Stepwise swaps in a minibinder against an Anaerolinea thermolimosa transcriptional repressor

The target is a transcriptional repressor from Anaerolinea thermolimosa, possibly just one domain of it.

Target sequence: MRLEQLTERLKKLGYRLTPQRLVVLQVLEDTPHHLNAAEVYQLVSQRLPGVNEATIYRTLDFLVGHGLALAAHIGSGRIVYESTAHEHHHLICRRCGQTTEIDHSELAPLFEHFEQTTGYHIDSSHVTFFGLCPHCLADRQGSSFIS

Starting minibinder: SPNERLIATLTIRGRRVDIYQLAEQDDEDDDGRPVRRFDLRAVVDGRSAFLDMNIYRDTGAVVVNIYVQ

A model of the two together, with the target as the first chain:
Amino acid sequence: MRLEQLTERLKKLGYRLTPQRLVVLQVLEDTPHHLNAAEVYQLVSQRLPGVNEATIYRTLDFLVGHGLALAAHIGSGRIVYESTAHEHHHLICRRCGQTTEIDHSELAPLFEHFEQTTGYHIDSSHVTFFGLCPHCLADRQGSSFIS
Amino acid sequence: SPNERLIATLTIRGRRVDIYQLAEQDDEDDDGRPVRRFDLRAVVDGRSAFLDMNIYRDTGAVVVNIYVQ
């Protein structure tokens, strides 16, 4: 997810755009796997030297409480974090270039099948979709690729 | 088709999408780059779309082309 979209979400919810909120969100978006709170703190500290660990825990609680991050319990009392809008895949109109997004979570069963079959890890940086947008489809009488 | 294999069921924007695999092969794109190609069919509300899913062997990039009637 782009930082601009995250910033817009925070503003629309009426919350301040603090440096720790933005950097935590970016760390979660940039990391394609779960992170525990200590890992989040370490990565954030590289970008915001001097941030204290308690600030990171409160920031994670805030983001989870407002649906901007997900907390998952993975057994043994351990908690991990990830973006609730973790990955988006671009869907591009091959005619006009209009772009929209599909959440990675909506495609997960498909990607799990192919990850198991091929051994690749599939993420948003490596997956692109092409089709026709509704406008370009309406301007055409049929598909160039069916039958 | 009796030869199609259901490989995934998705929920996209509140709609059920069933994905069937029709074929799988080694192929090349238009520039001769090697890919593993999967021919798929997506079924939504009784309507079908065809997909070709290409996994590039040299980079691991994935390109999916969607064709609707």

Nothing here was measured in the lab: all structures and binding effects are computational predictions.

The first step, L40M with N54T, ranked higher than the starting design. Binder residue 40, on strand 3, rested against the target's helix residue F114 as either leucine or methionine. Position 54, on strand 4, had no lasting target contact before or after, and the binder's V68 lost its packing against target L137. The more flexible methionine may have fitted the aromatic ring better, but the contacts showed no clear source for the gain. This variant became the template, the best design so far and the base for further swaps.

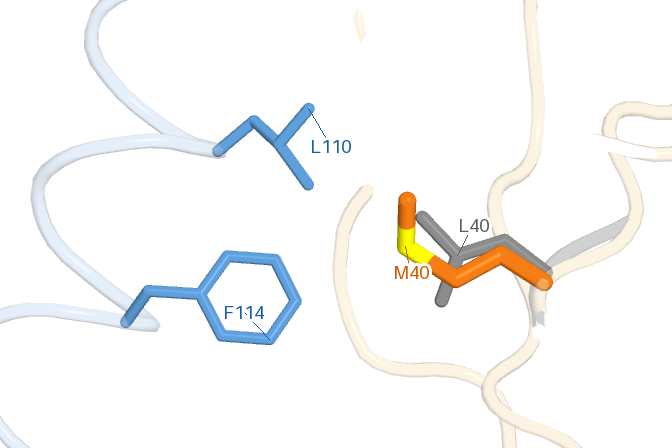
L40M beside target L110 and F114, with the old side chain gray, the new one orange and target residues blue. Dashes in these pictures mark polar contacts in a single prediction; only those that persist from model to model count as bonds in the text.

Q21R, R57Y and V68L together ranked far lower, and the binder could no longer be placed reliably. In the template, Q21 and V68 only grazed the target, while the loop residue R57 lay against target Y120 and hydrogen-bonded to it. Losing that arginine was a plausible cost, though it could not be separated from the other swaps.

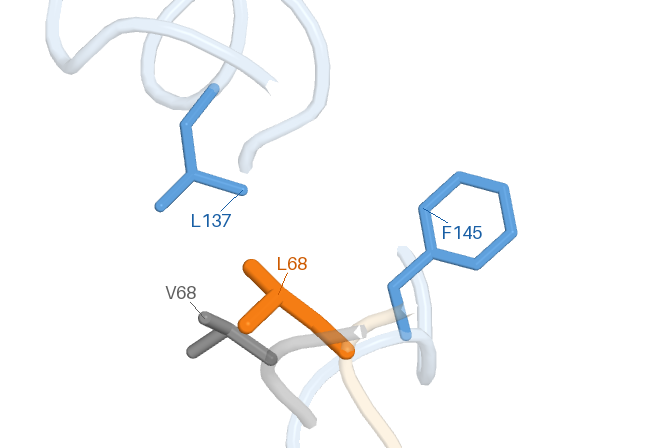
V68L with target L137 and F145.

The next step, L10E, I12N and V63T, was predicted to weaken binding greatly and left the binding mode uncertain. On strand 1, L10 had covered target P109 and L110, and I12 had leaned on target E106. On strand 5, V63 had sat against target F130. All three swaps put polar groups where hydrocarbon had met the target, and such groups are costly to shield from water without a bonding partner.

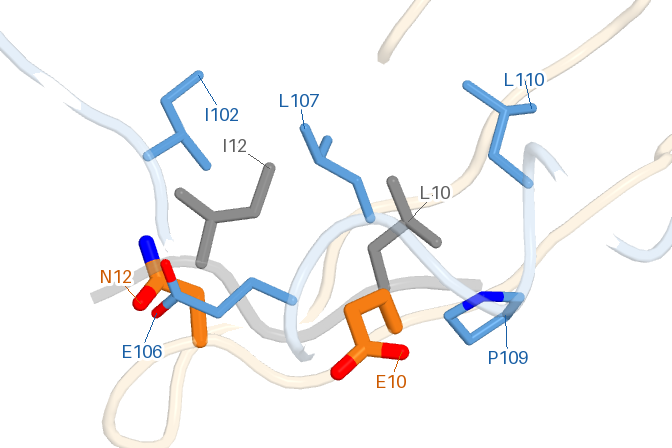
L10E and I12N, overlaid on the earlier design's pose, near target I102, E106, L107, P109 and L110.

Y56W alone ranked higher. Neither tyrosine nor tryptophan at this strand 4 position kept a contact with the target, and the only addition was a hydrogen bond from the backbone of binder Q69 to target R140. The larger ring may have acted indirectly, through the binder's own fold. W56 joined M40 and T54 in the template.

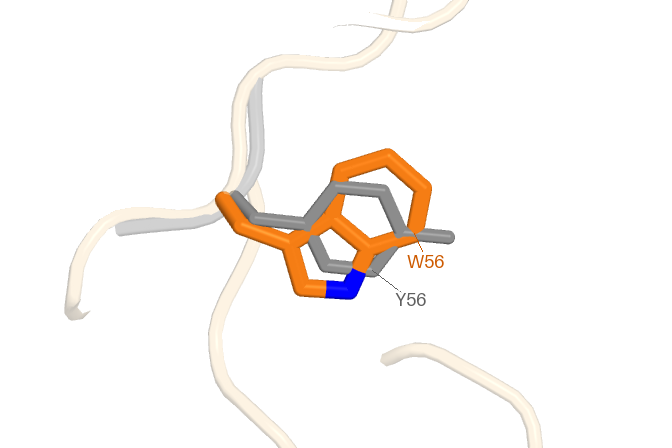
Y56W, with no target residue near enough to draw.

With V35E, A61P and Y67H, the design ranked much lower and had no dependable placement. Binder V35 and A61 had only brushed target Y120 and H126, respectively, while Y67 had lain against target R94. Proline was a reasonable suspect, since it lacks a backbone NH and fits poorly in most strands. Here it came just before V62, where strand 5 paired with the target's backbone.

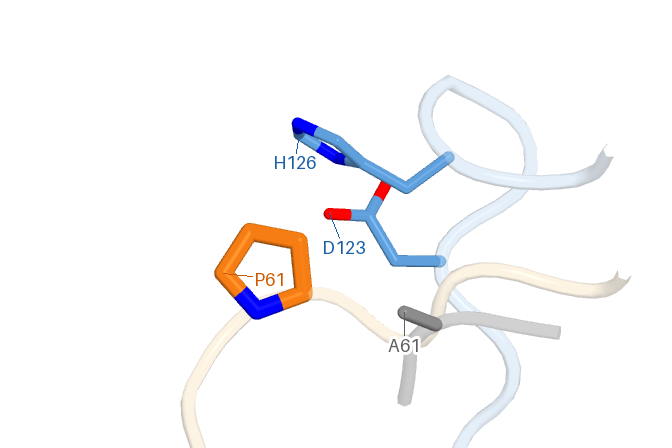
A61P, overlaid on the earlier design's pose, near target D123 and H126.

R36Y plus V68S was also predicted to weaken binding sharply. The tyrosine on strand 3 kept the arginine's contact with target Y120 and reached T118 as well. However, S68 lacked the backbone hydrogen bond that V68 had made to target R140, and Q69 lost its own. Binder I12 and I55 also came away from target E106 and Y120. These scattered losses may have outweighed the local gain.

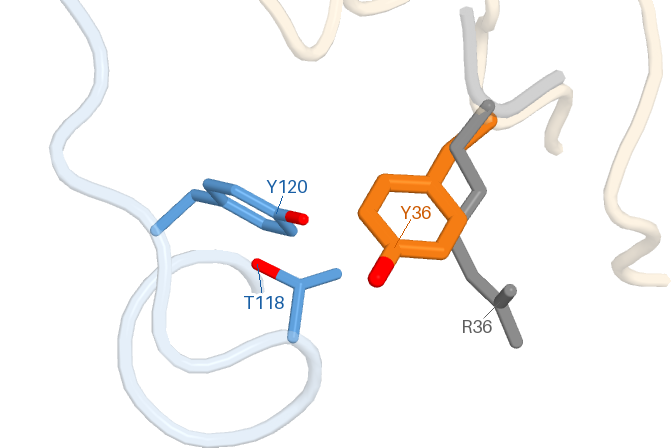
R36Y with target T118 and Y120.

The single swap F38V ranked lower. From strand 3, the phenylalanine had spanned target F114 and T118, whereas valine reached only F114. The binder also lost the I12 contact with E106 and the Q69 bond to R140. Valine is hydrophobic and well suited to strands, so the likely problem was that it was too small to cover this stretch of helix.

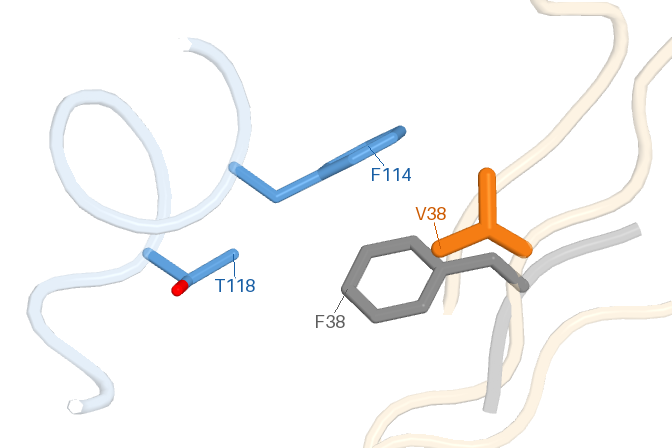
F38V with target F114 and T118.

Combining R5K with F38R ranked far lower, with no trustworthy model of the complex. Binder R5 had no persistent target contact, and lysine preserved its charge. F38R was the likelier cause, because it brought a charged group to the spot where a ring had covered target F114 and T118.

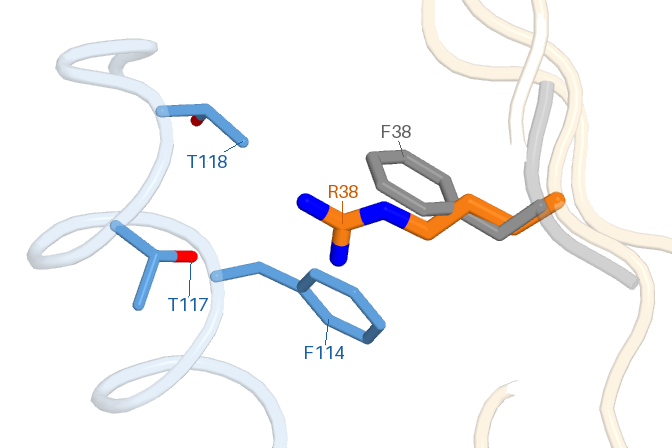
F38R, overlaid on the earlier design's pose, near target F114, T117 and T118.

I19T, D26E and I66M came out far lower too. On strand 2, T19 still touched target L110, while E26 lost the aspartate's faint contact with target Y120. On strand 5, M66 kept the backbone bonds to target R94 and F130 and added packing on L91. Binder I7 and R36 gained contacts with L110 and T118, respectively, although Q69 let go of R140. The contacts did not explain a drop this large.

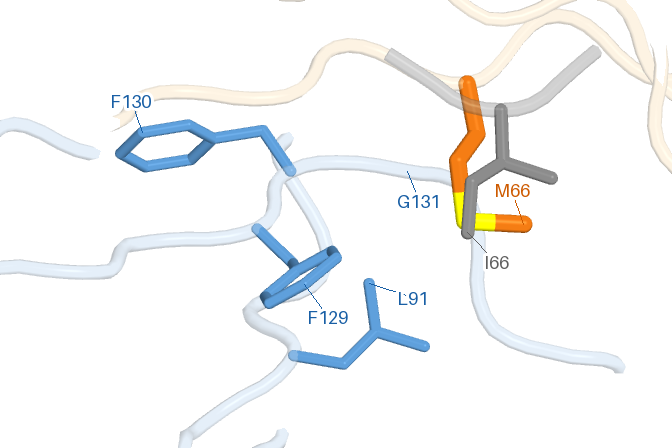
I66M with target L91, F129, F130 and G131.

N65Y left predicted binding about the same. The asparagine on strand 5 had hardly reached target F130, whereas the tyrosine packed against it. Elsewhere, binder R36 picked up target T118 and the Q69 bond to R140 disappeared. The position had room for a ring, but the added contact brought no net benefit, and the template kept N65.

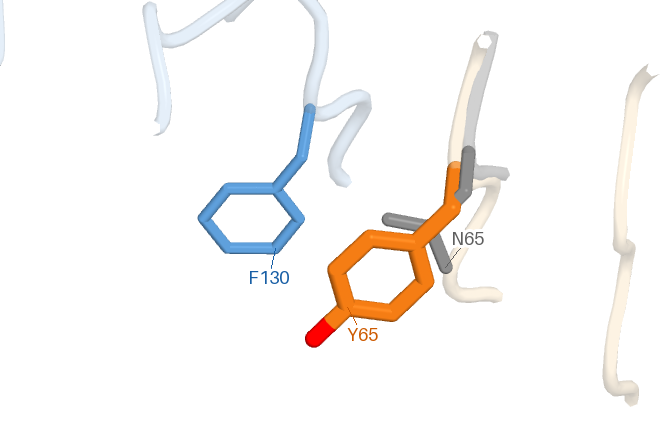
N65Y with target F130.

A steep fall in rank followed V62Y and Y67E, and the binder's position became uncertain. V62 had nestled against target I122 and V127 while its backbone bonded to H126 and T128. Tyrosine may have been too bulky there, disturbing the strand pairing. Y67E also removed the ring lying against target R94, and any attraction between glutamate and arginine did not rescue the pair of swaps.

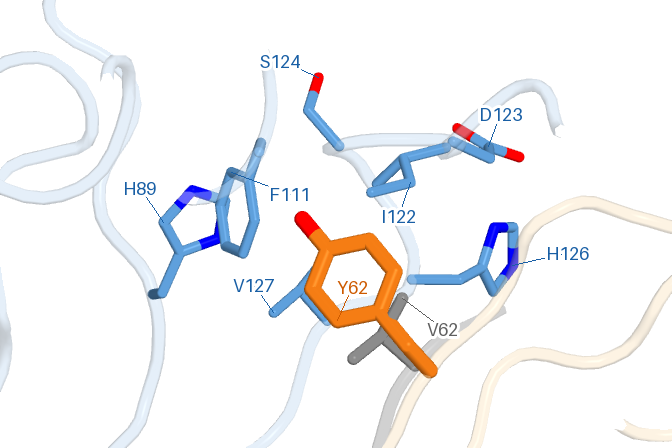
V62Y, overlaid on the earlier design's pose, among target residues including F111, I122, H126 and V127.

A8Q, Y67W and V68D were together predicted to strengthen binding. Alanine on strand 1 had touched only target L110, but glutamine also lay against P109 and hydrogen-bonded to its backbone. W67 kept the contact with target R94, offering a broader ring to the arginine. D68 retained the backbone bond to target R140 and packed on L137, and its negative charge may have suited the nearby arginine, though no salt bridge appeared. The binder's I12 packing on E106 and Q69 bond to R140 were lost. All three swaps entered the template, with their separate contributions unknown.

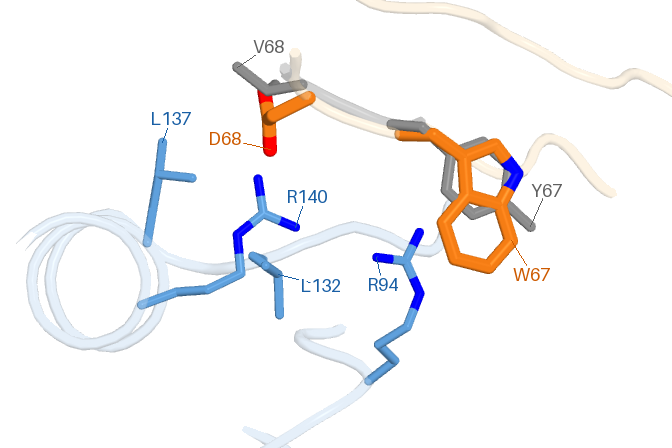
V68D and Y67W with target R94, L132, L137 and R140.

Against this new template, Q8V, M40L and D68V ranked about level. V8 still covered target P109 and L110 without the hydrogen bond, L40 still met F114, and V68 kept L137 but lost the bond to R140. Unless opposing effects cancelled, neither those bonds nor the methionine was essential. That hinted at larger roles for T54 and W67 in the earlier gains, without proving it. The template stayed as it was.

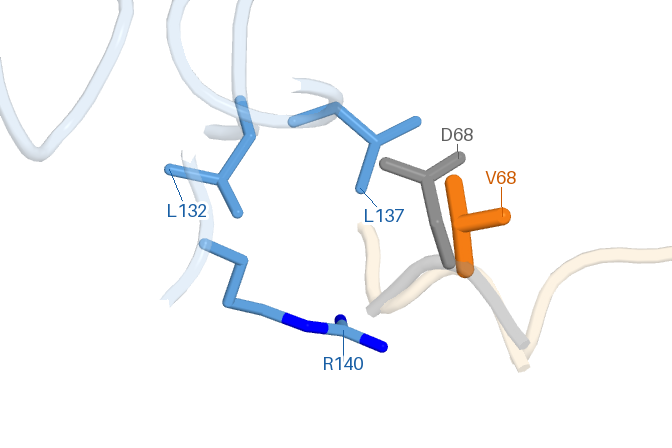
D68V with target L132, L137 and R140.

F38W with N65I ranked lower. Tryptophan touched target F114 and T118 just as phenylalanine had, and isoleucine, like asparagine, only skimmed target R94 and F130. The contacts gave no explanation. The larger ring may have fitted less well, but I65 could also have been responsible.

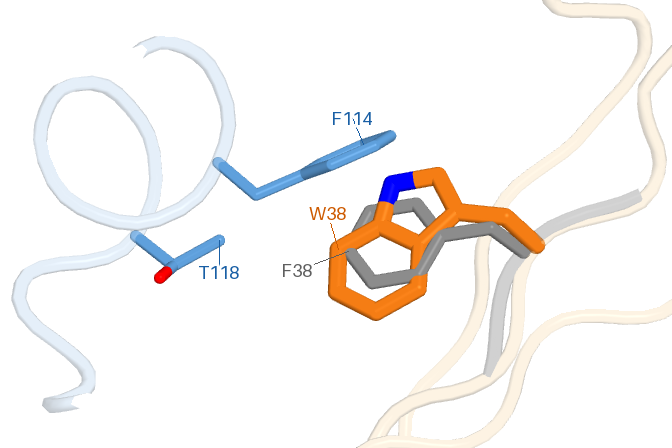
F38W with target F114 and T118.

Predicted binding weakened greatly with L10T, I12G and F38M. T10 lost the leucine's hold on target P109 and L110, G12 gave up a marginal contact, and M38 reached target F114 but not T118. Binder R13 traded its hydrogen bonds to target T100 and E101 for a salt bridge with E106. The Q8 hydrogen bond shifted from P109 to L110, and binder M53 gained target F111. These new contacts apparently could not make up for thinner hydrophobic cover on the helix, and glycine may also have loosened strand 1.

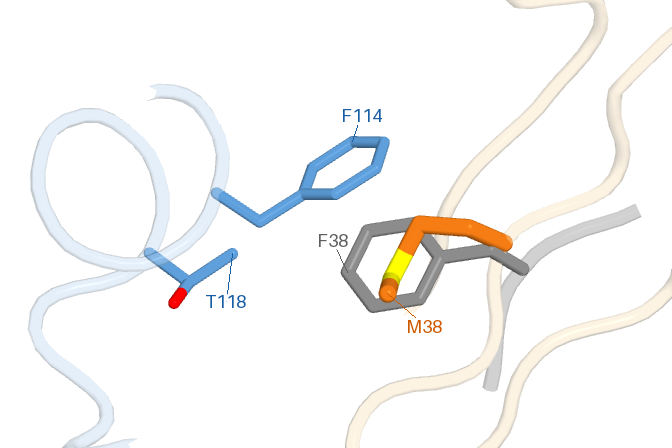
F38M with target F114 and T118.

I7P, V64L and I66M ranked far lower than the template. Proline abolished the packing of position 7 on target H113 and F114 and may have distorted strand 1, where Q8 slipped from P109 toward H113. Binder R13 lost its bond to target T100. On strand 5, the backbone bonds survived, L64 added target F111 and M66 added F129. Proline was the obvious suspect, but I66M had now appeared in two much weaker predictions and could not be cleared.

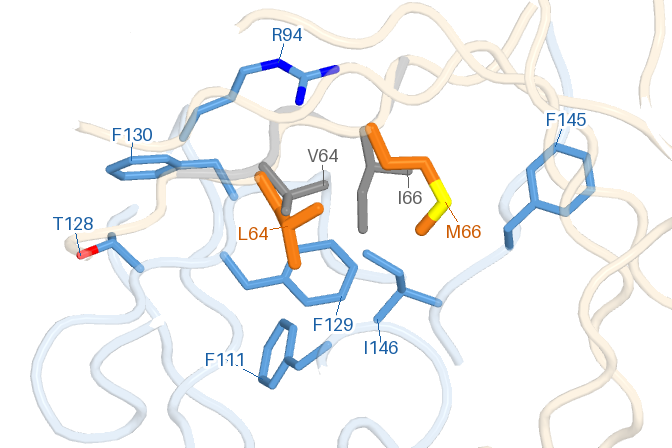
I66M and V64L among target residues including R94, F111, T128, F129 and F130.

The best design overall was the template carrying A8Q, L40M, N54T, Y56W, Y67W and V68D. It ranked far higher than the start, and its interface was predicted with confidence.

Final minibinder: SPNERLIQTLTIRGRRVDIYQLAEQDDEDDDGRPVRRFDMRAVVDGRSAFLDMTIWRDTGAVVVNIWDQ

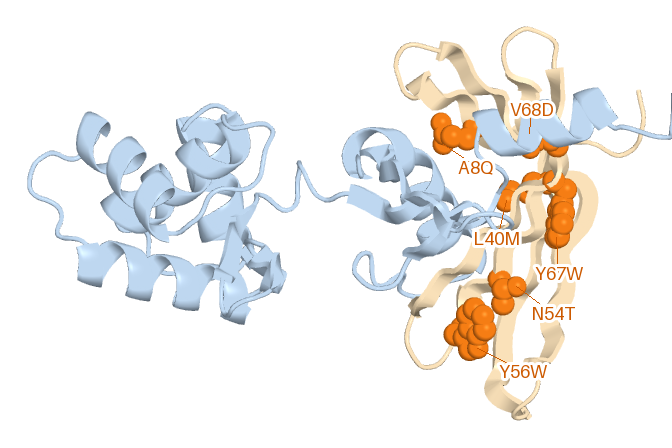
The whole final complex, with the target pale blue, the binder pale orange and side chains that differ from the start as orange spheres.

For this target, the predictions favor a binder that extends its sheet and covers the neighboring helix. Binder V62, V64 and I66 supplied backbone pairing along target H126, T128 and F130, with G60 bonding to D123. Valine and isoleucine suited this strand, and V63 added packing on F130. On the helix, the favored side chains were largely hydrophobic: I7 against H113 and F114, L10 against P109 and L110, and F38, M53 and either methionine or leucine at 40 around F114. Position 38 had the most direct evidence, favoring a phenylalanine that also reached T118.

Around that core, the best design placed R36, I55 and R57 against target Y120, R13 near T100, E101 and E106, and an aromatic residue at 67 against R94. Positions 8, 65 and 68 tolerated some polar and some hydrophobic choices, and tryptophan was favored over tyrosine at 56 without touching the target. The predictions argue against shrinking F38 and, less directly because those swaps came in groups, against prolines in the contacting strands, a bulky ring at 62, and charged or small polar residues at 10 or 38. Extra contacts alone did not reliably raise a design's rank.